Designing a minibinder for a HEPN domain-containing protein

The binder covers a mostly helical surface of its target, a HEPN domain-containing protein, where aromatic and aliphatic side chains lie among charged ones and loops.

Target sequence: MSRNSGRTTVEYLLEVGRLKQLDPSGAAVTAEAILERASARLSTARAALTGGDVSGAFVNAYDAYRMSAESLLARQALRSTGGEGSHVTVEDAVSAQFSDQVAVFAKPTFERFRRTRHAAQYFDPGAPEITPADARWAIDTATGAVDGSRRINRRLGPFA

Starting binder: MTAGERKARQRRFKHRANRIFLRAEARLDRAAARGENTYALEERVDRVGSILFEAIQGDWEPYEEEIRQ

The predicted pose of the binder on its target:
């Protein structure tokens, strides 16, 4: 996937009103605050797994993963305009811009997190339960995402 | 088909897919707000969202029939 693909995707999302460009003042501080909270969620996820709360570990790791992606948009003074029930705009923007630098931001990774979370949330009799392997995968993946986002945020600026 | 005609069809495809996506997202949001089971609606949002994502990258043609329906 080329660098032009990421720019093209963000420009499209802005054009159709799925993303909004914000005043860049405070963008770096906001992005850093988001990543600090993401790191706290990872700490909670690890403690939950150690304590045997597999689904709690997964959910906290997923929160950290989503926050790390959102921090990259916040650093660029971008924000999703979509409803509370959808994170697809963030996924599209971040995967298109950064999956070549941080592999865990590929679209299939976002999709795996969401589908696994949904199965656990609604207790479908035919759906698989979250396993300890799922929770470890989620923690490892979210760790890579937080670390990658922190490195990129240091070099990133408002979208232009 | 000329390069211009292909570009115009891609633009129309993206426009249609985006509208379908926004409708699917709105249905998901309403169901979630009511505390209803959202499994099928999330799958629909994921499917249309993936199609639109590929189309933005230039890979729209395999999905043309699906989006027209």
């Amino acid at each position: 996937m080329s660098r032009n693909s990421g720019r093209t995707t963000v420009e499209y999302l802005l054009e159709v009103g799925r993303l909004k460009q914000l005043d860049p003042s405070g963008a770096a501080v906001t992005a850093e605050a988001i990543l600090e909270r993401a790191s706290a969620r990872l700490s909670t996820a690890r403690a939950a797994l150690t304590g045997g709360d597999v689904s709690g570990a997964f959910v906290n790791a997923y929160d950290a993963y989503r926050m790390s992606a959102e921090s990259l948009l916040a650093r660029q003074a971008l924000r999703s305009t979509g409803g509370e029930g959808s994170h697809v705009t963030v996924e599209d923007a971040v995967s298109a811009q950064f999956s070549d630098q941080v592999a865990v931001f590929a679209k299939p990774t976002f999709e795996r997190f969401r589908r696994t979370r949904h199965a656990a949330q609604y207790f479908d009799p035919g759906a698989p339960e979250i396993t300890p392997a799922d929770a470890r995968w989620a923690i490892d993946t979210a760790t890579g995402a937080v670390d990658g986002s922190r490195r990129i945020n240091r070099r990133l600026g408002p979208f232009a | 088909m000329t390069a211009g005609e292909r570009k115009a069809r891609q633009r129309r495809f993206k426009h249609r897919a985006n509208r379908i996506f926004l409708r699917a997202e709105a249905r998901l949001d309403r169901a979630a707000a009511r505390g209803e089971n959202t499994y099928a609606l999330e799958e629909r949002v994921d499917r249309v969202g993936s199609i639109l994502f590929e189309a933005i990258q230039g890979d729209w043609e395999p999905y043309e029939e699906e989006i027209r329906q």

Every structure here is computed, and every verdict on binding is a prediction from a modelled interface, not a measurement. Each round makes replacements in the reference, the best design so far. Residues belong to the binder unless marked as the target's.

1. In helix 1, K14 lies against target Y12 and E25 against target S86. Is K14L+E25Y at least as good as the starting design? Yes, it is predicted to roughly match it, and the start remains the reference. L14 stays on target Y12, while Y25 covers target E84, G85 and V88 and hydrogen-bonds to target H87. The binder shifts, and contacts lost by N18, D29 and Y39 may offset these gains.

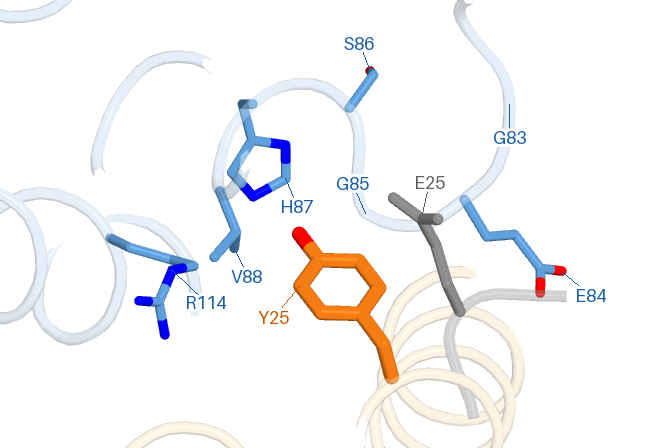
E25Y near target G83 to V88, with the old side chain gray, the new one orange and target residues blue. In every panel, a dashed line is a polar contact in that particular model; the discussion ignores those that don't recur across predictions.

2. D29 hydrogen-bonds to the backbone of target G85, N37 grazes target H118 and Y122, and Y39 rests on target H118. Does D29R+N37S+Y39P make a better binder? No, predicted binding is about the same, and the reference stands. R29 only brushes the target, and S37 and P39 make no lasting contact, suggesting that the old contacts contribute little.

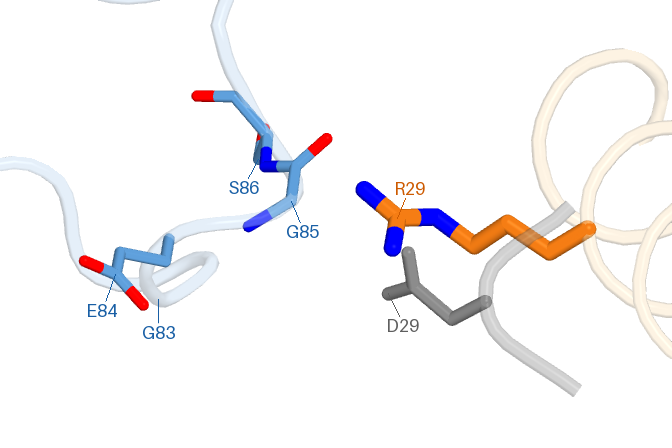
D29R beside target G83, E84, G85 and S86.

3. K14 and E25 touch target Y12 and S86 respectively, while S50 in helix 2 scarcely reaches target E111. Is K14L+E25Y+S50R a weaker or stronger partner? Stronger, the prediction says, and it becomes the reference. R50 forms a salt bridge with target E111, Y25 lies on target G85, V88 and R114, and L28 and A32 meet target H118 as the binder shifts. Only S50R separates this variant from round 1, so the long, positive side chain reaching a carboxylate likely makes the difference.

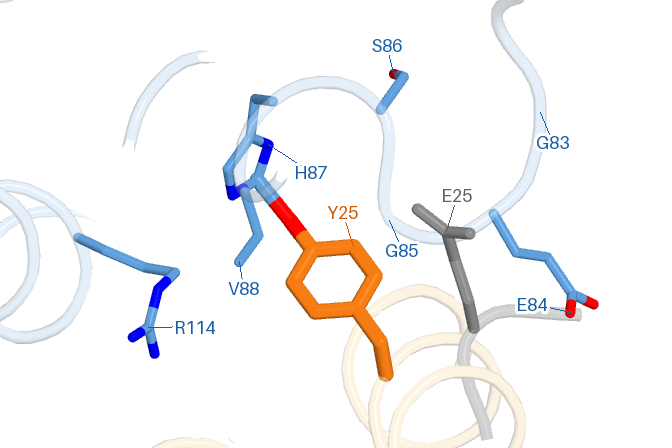
E25Y among target G85, H87, V88 and R114.

4. R11 pairs with target E15, A32 touches target H118, and E42 forms a salt bridge with target R114 and a hydrogen bond with target H118. Does R11Y+A32H+E42H send predicted binding up or down, or leave it flat? Far down. Y11 and H32 hydrogen-bond to target E15 and E84 respectively, while H42 merely rests on target H118. The lost charge pairs are a plausible cause.

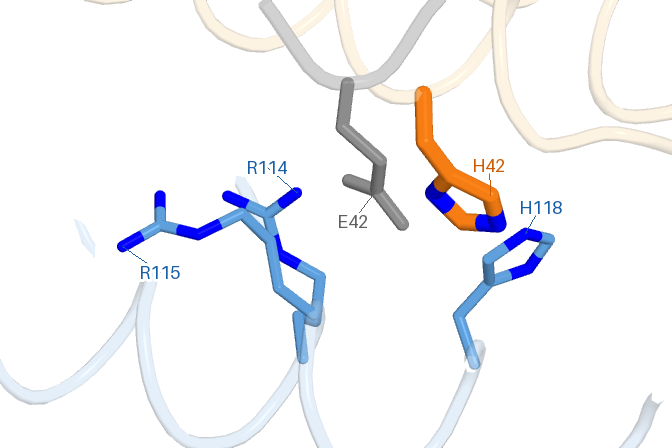
E42H beside target R114, R115 and H118.

5. Y25 covers target G85, V88 and R114, I56 sits against target T8, T9 and Y12, and Q57 hydrogen-bonds to target S5 and T9. True or false: Y25F+I56Q+Q57N changes binding very little. False; predicted binding deteriorates sharply, and the binder cannot be placed reliably. Removing a hydroxyl, making a nonpolar contact polar and shortening an amide side chain could each contribute.

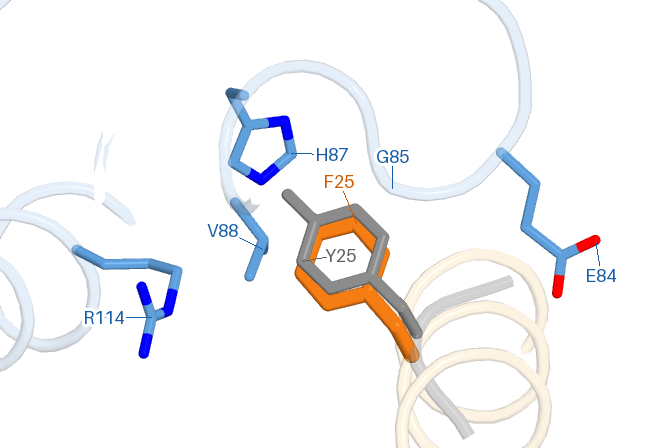
Y25F near target G85, V88 and R114.

6. R11 pairs with target E15, N18 hydrogen-bonds to target R18, and E43 grazes target R115. What consequence does R11Y+N18W+E43Y have? Predicted binding becomes much weaker. No dependable arrangement emerges, perhaps because bulky rings suit these polar contacts poorly.

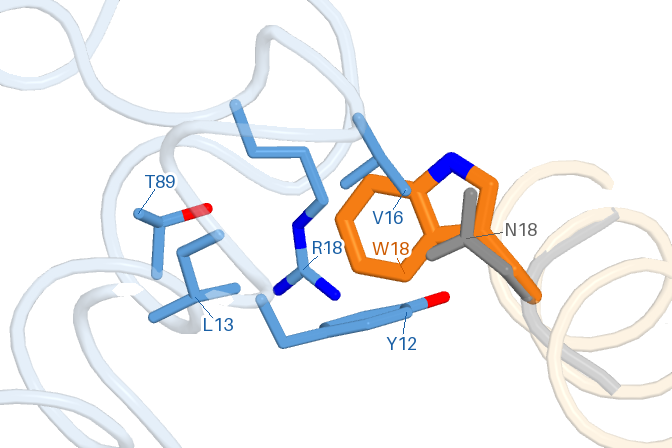
N18W, overlaid on the reference's pose, near target Y12, V16 and R18.

7. N18 bonds to target R18, E42 engages target R114, R115 and H118, and Q57 bonds to target S5 and T9. Does N18A+E42S+Q57H clear the bar set by the reference? No, it is predicted to fall far short. Its placement is uncertain, though alanine cannot supply a side-chain hydrogen bond, nor serine a salt bridge, which may explain the drop.

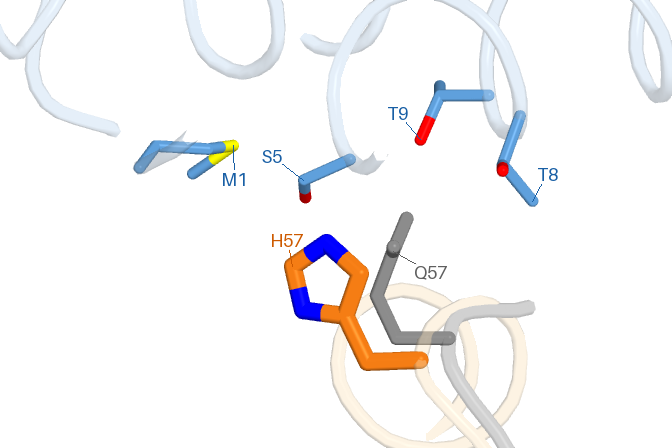
Q57H, overlaid on the reference's pose, near target S5, T8 and T9.

8. F21 leans on target V88, A32 touches target H118, and R50 pairs with target E111. Does F21L+A32K+R50L improve the binder? No, it is predicted to be far worse, with no trustworthy bound position. Losing the charge at 50 or putting lysine near the target's basic helix may be responsible, but no replacement is isolated.

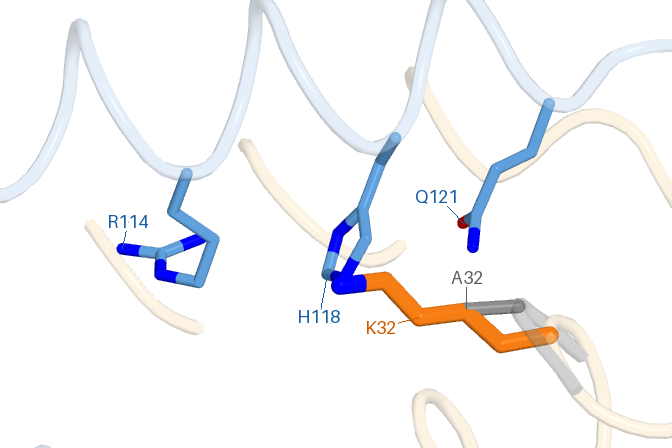
A32K, overlaid on the reference's pose, near target R114, H118 and Q121.

9. G35 in the loop skims target Q121, Y122 and F123, and L52 in helix 2 skims target Y12 and R18. Is G35Y+L52W a weaker or stronger partner? Stronger, by prediction, and it becomes the reference. Y35 lies on target Q121 and F123, W52 fits against target Y12, L13 and D92, and H15 and N18 gain contact with target Y12. Either ring could help by burying more surface.

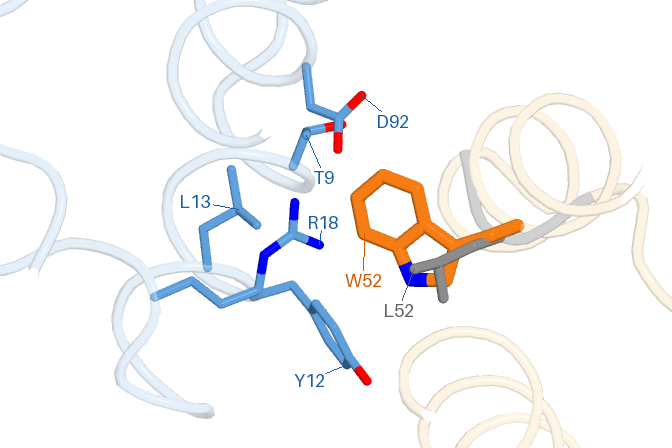
L52W among target Y12, L13, R18 and D92.

10. L14, N18 and W52 all touch target Y12, and N18 also bonds to target R18. Up, down or flat: where does L14I+N18D+W52L take predicted binding? Steeply down. The binder has no convincing placement, so contacts cannot say which change around this tyrosine matters.

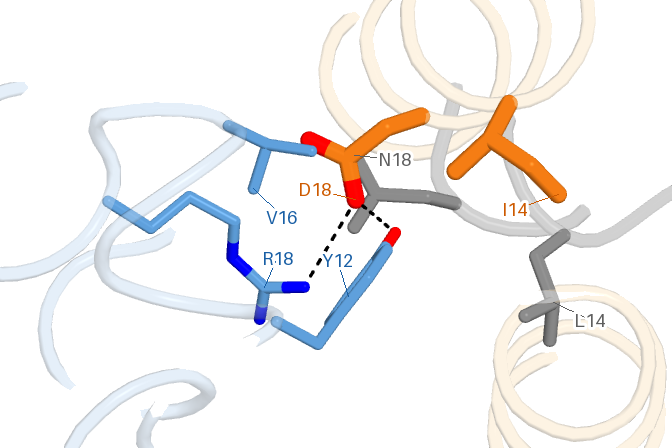
N18D and L14I near target Y12, V16 and R18.

11. N37 rests on target Y122, E42 engages target R114, R115 and H118, and W52 meets target Y12, L13 and D92. True or false: N37V+E42D+W52F makes little difference. False; predicted binding deteriorates greatly, and the bound geometry is unreliable. Aspartate keeps the charge with less reach, which is one possible cause.

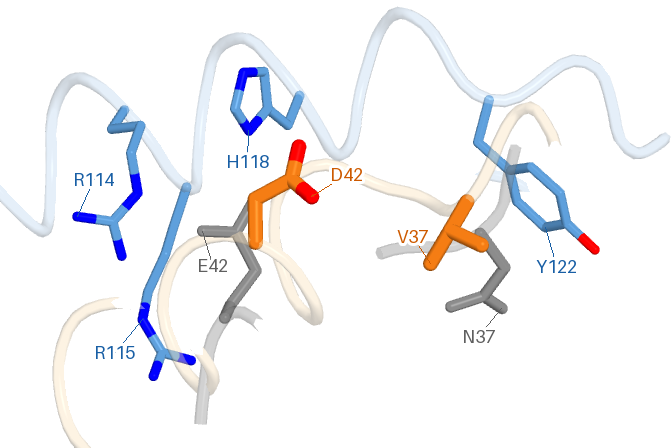
E42D and N37V, overlaid on the reference's pose, near target R114, R115, H118 and Y122.

12. Y35 lies on target Q121 and F123, while W60 in helix 3 has no consistent target contact. What does Y35G+W60F do to binding? It is predicted to become much weaker. G35 only brushes the same residues, and F60 stays unengaged. Lost loop packing could matter, as could an effect of W60F on the binder's own fold.

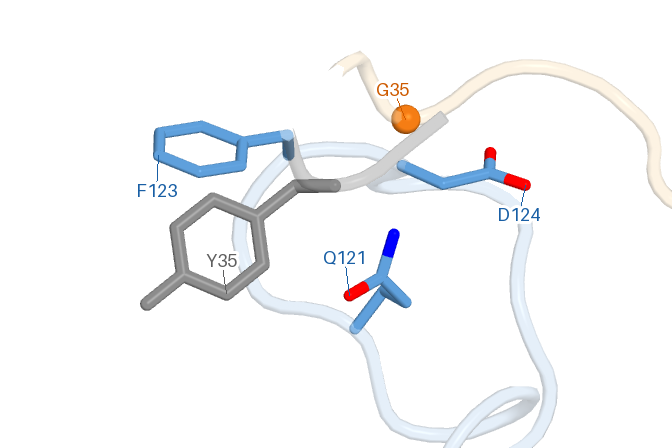
Y35G beside target Q121, F123 and D124.

13. L14 touches target Y12, N37 touches target Y122, and Y39 has no regular partner. Does L14W+N37S+Y39I at least equal the reference? No, predicted binding falls far short. W14 keeps the contacts with target Y12, S37 just grazes target D124, I39 meets target G126, and L28 leaves target R114. These modest changes do not clearly explain so large a drop.

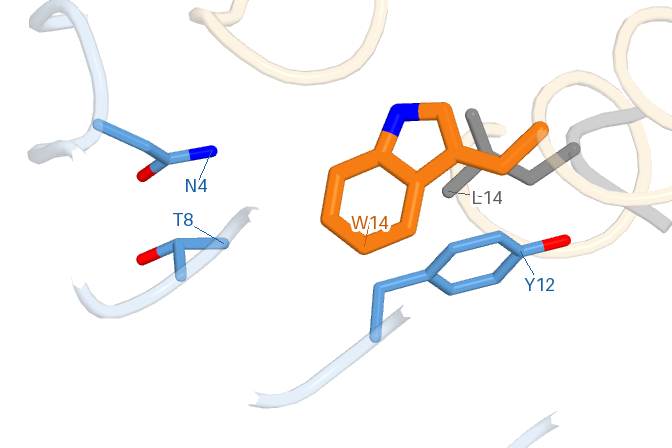
L14W near target N4, T8 and Y12.

14. R11, E36 and Q57 lightly touch target E15, Y122 and T9 respectively. Does R11K+E36L+Q57N make a better binder? No, a far worse one is predicted, and its position on the target is doubtful. The faint original contacts leave the loss unexplained.

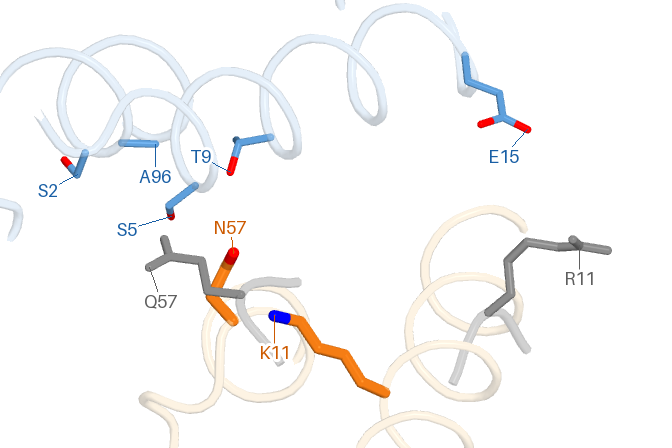
Q57N and R11K with target S5, T9 and E15.

15. H15 hydrogen-bonds to target Y12, and D46 pairs with target R114 and R115 while sitting near the like charge of target E111. Is H15Y+D46Y a weaker or stronger partner? Much weaker, the prediction suggests, with no reliable placement. The salt bridges of D46 may outweigh its repulsion, although H15Y could also be responsible.

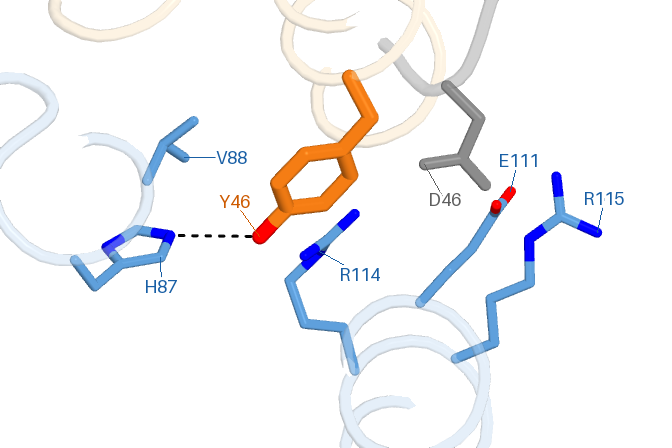
D46Y near target E111, R114 and R115.

16. F21 leans on target V88, Y35 on target Q121 and F123, and W52 on target Y12, L13 and D92. Up, down or flat: how does F21L+Y35G+W52L move predicted binding? Up, and it becomes the reference. L21 and L52 touch the target only lightly, G35 makes a backbone-to-backbone hydrogen bond with target F123, Y25 bonds to target R114, and Q57 regains the backbone of target S5. With round 9 undone, only F21L distinguishes this design from that of round 3. The smaller side chain may let its neighbours settle better.

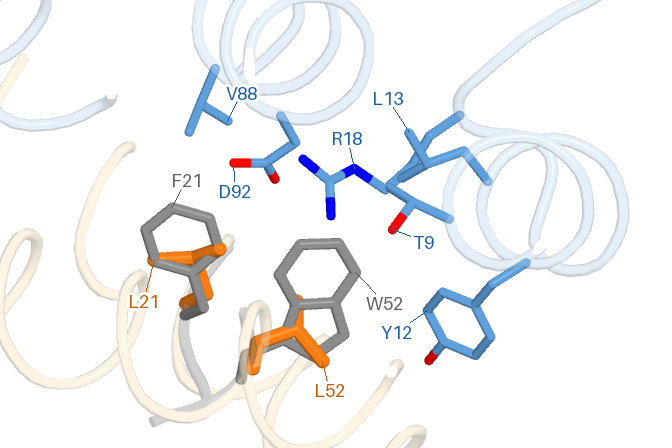
W52L and F21L near target Y12, R18, V88 and D92.

17. N18 bonds to target R18, R30 pairs with target E84, and Q57 bonds to target S5 and T9. True or false: N18I+R30K+Q57A leaves binding nearly unchanged. False; predicted binding deteriorates badly, and no clear bound arrangement remains. Neither isoleucine nor alanine can replace an amide's hydrogen bonds, a likely contributor.

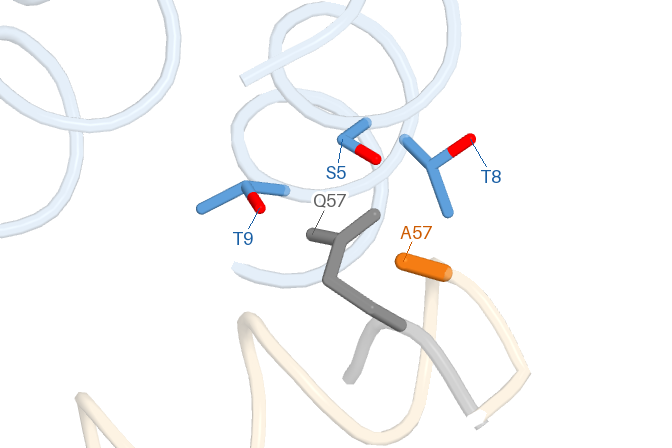
Q57A beside target S5, T8 and T9.

18. A26 touches target E84, N37 touches target Y122, and E43 pairs with target R115. What consequence does A26R+N37D+E43Y have? Predicted binding becomes weaker, so the reference stands. R26 gains a salt bridge with target E84 and D37 stays on target Y122, but Y43 hardly reaches target R115, and R11 and R30 lose their salt bridges. The new pairing seems not to repay those losses.

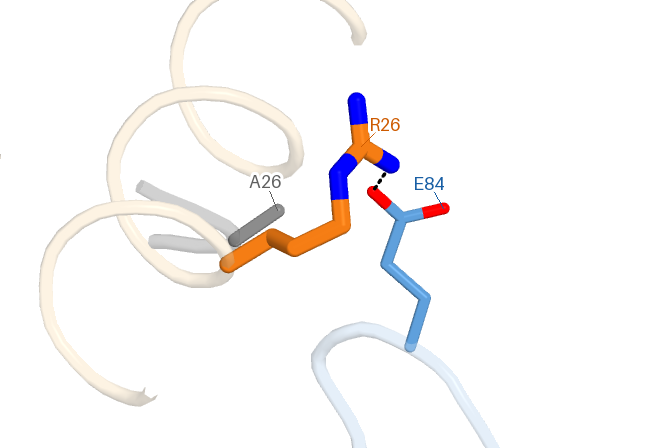
A26R beside target E84.

The best design comes from round 16. It carries K14L+F21L+E25Y+S50R and is predicted to bind far better than the start, with a confidently modelled interface.

Final binder: MTAGERKARQRRFLHRANRILLRAYARLDRAAARGENTYALEERVDRVGRILFEAIQGDWEPYEEEIRQ

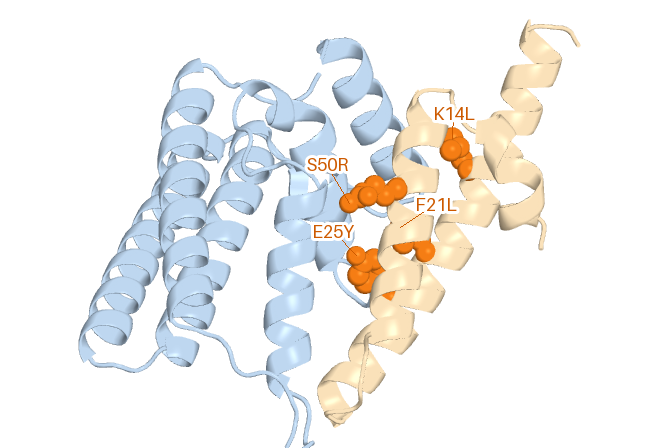
The final complex, with the target pale blue, the binder pale orange and side chains that differ from the start as orange spheres.

The predictions favor matched charges along helix 2: arginine at 50 for target E111, glutamate at 42 and aspartate at 46 for target R114 and R115, and glutamate at 43 for target R115. In helix 1, R11 and R30 pair with target E15 and E84 respectively. The predictions also favor amides, with N18 bonding to target R18 and Q57 to target S5 and T9.

For packing, the favored design sets L14 and I56 against target Y12, Y25 against target H87, V88 and R114, L28 and A32 against target H118, and F53 against target S95, A96 and K107. Leucine is preferred to phenylalanine at 21, and with it, rings at 35 and 52 are unnecessary. Only S50R and F21L are isolated by comparisons; the other preferences rest on contacts and grouped replacements.

The predictions argue against replacing R11, N18, E42 or Q57, even with close relatives, since every variant that does so fares far worse. They likewise discourage trading the charged side chains at 43, 46 and 50 for aromatic or nonpolar ones.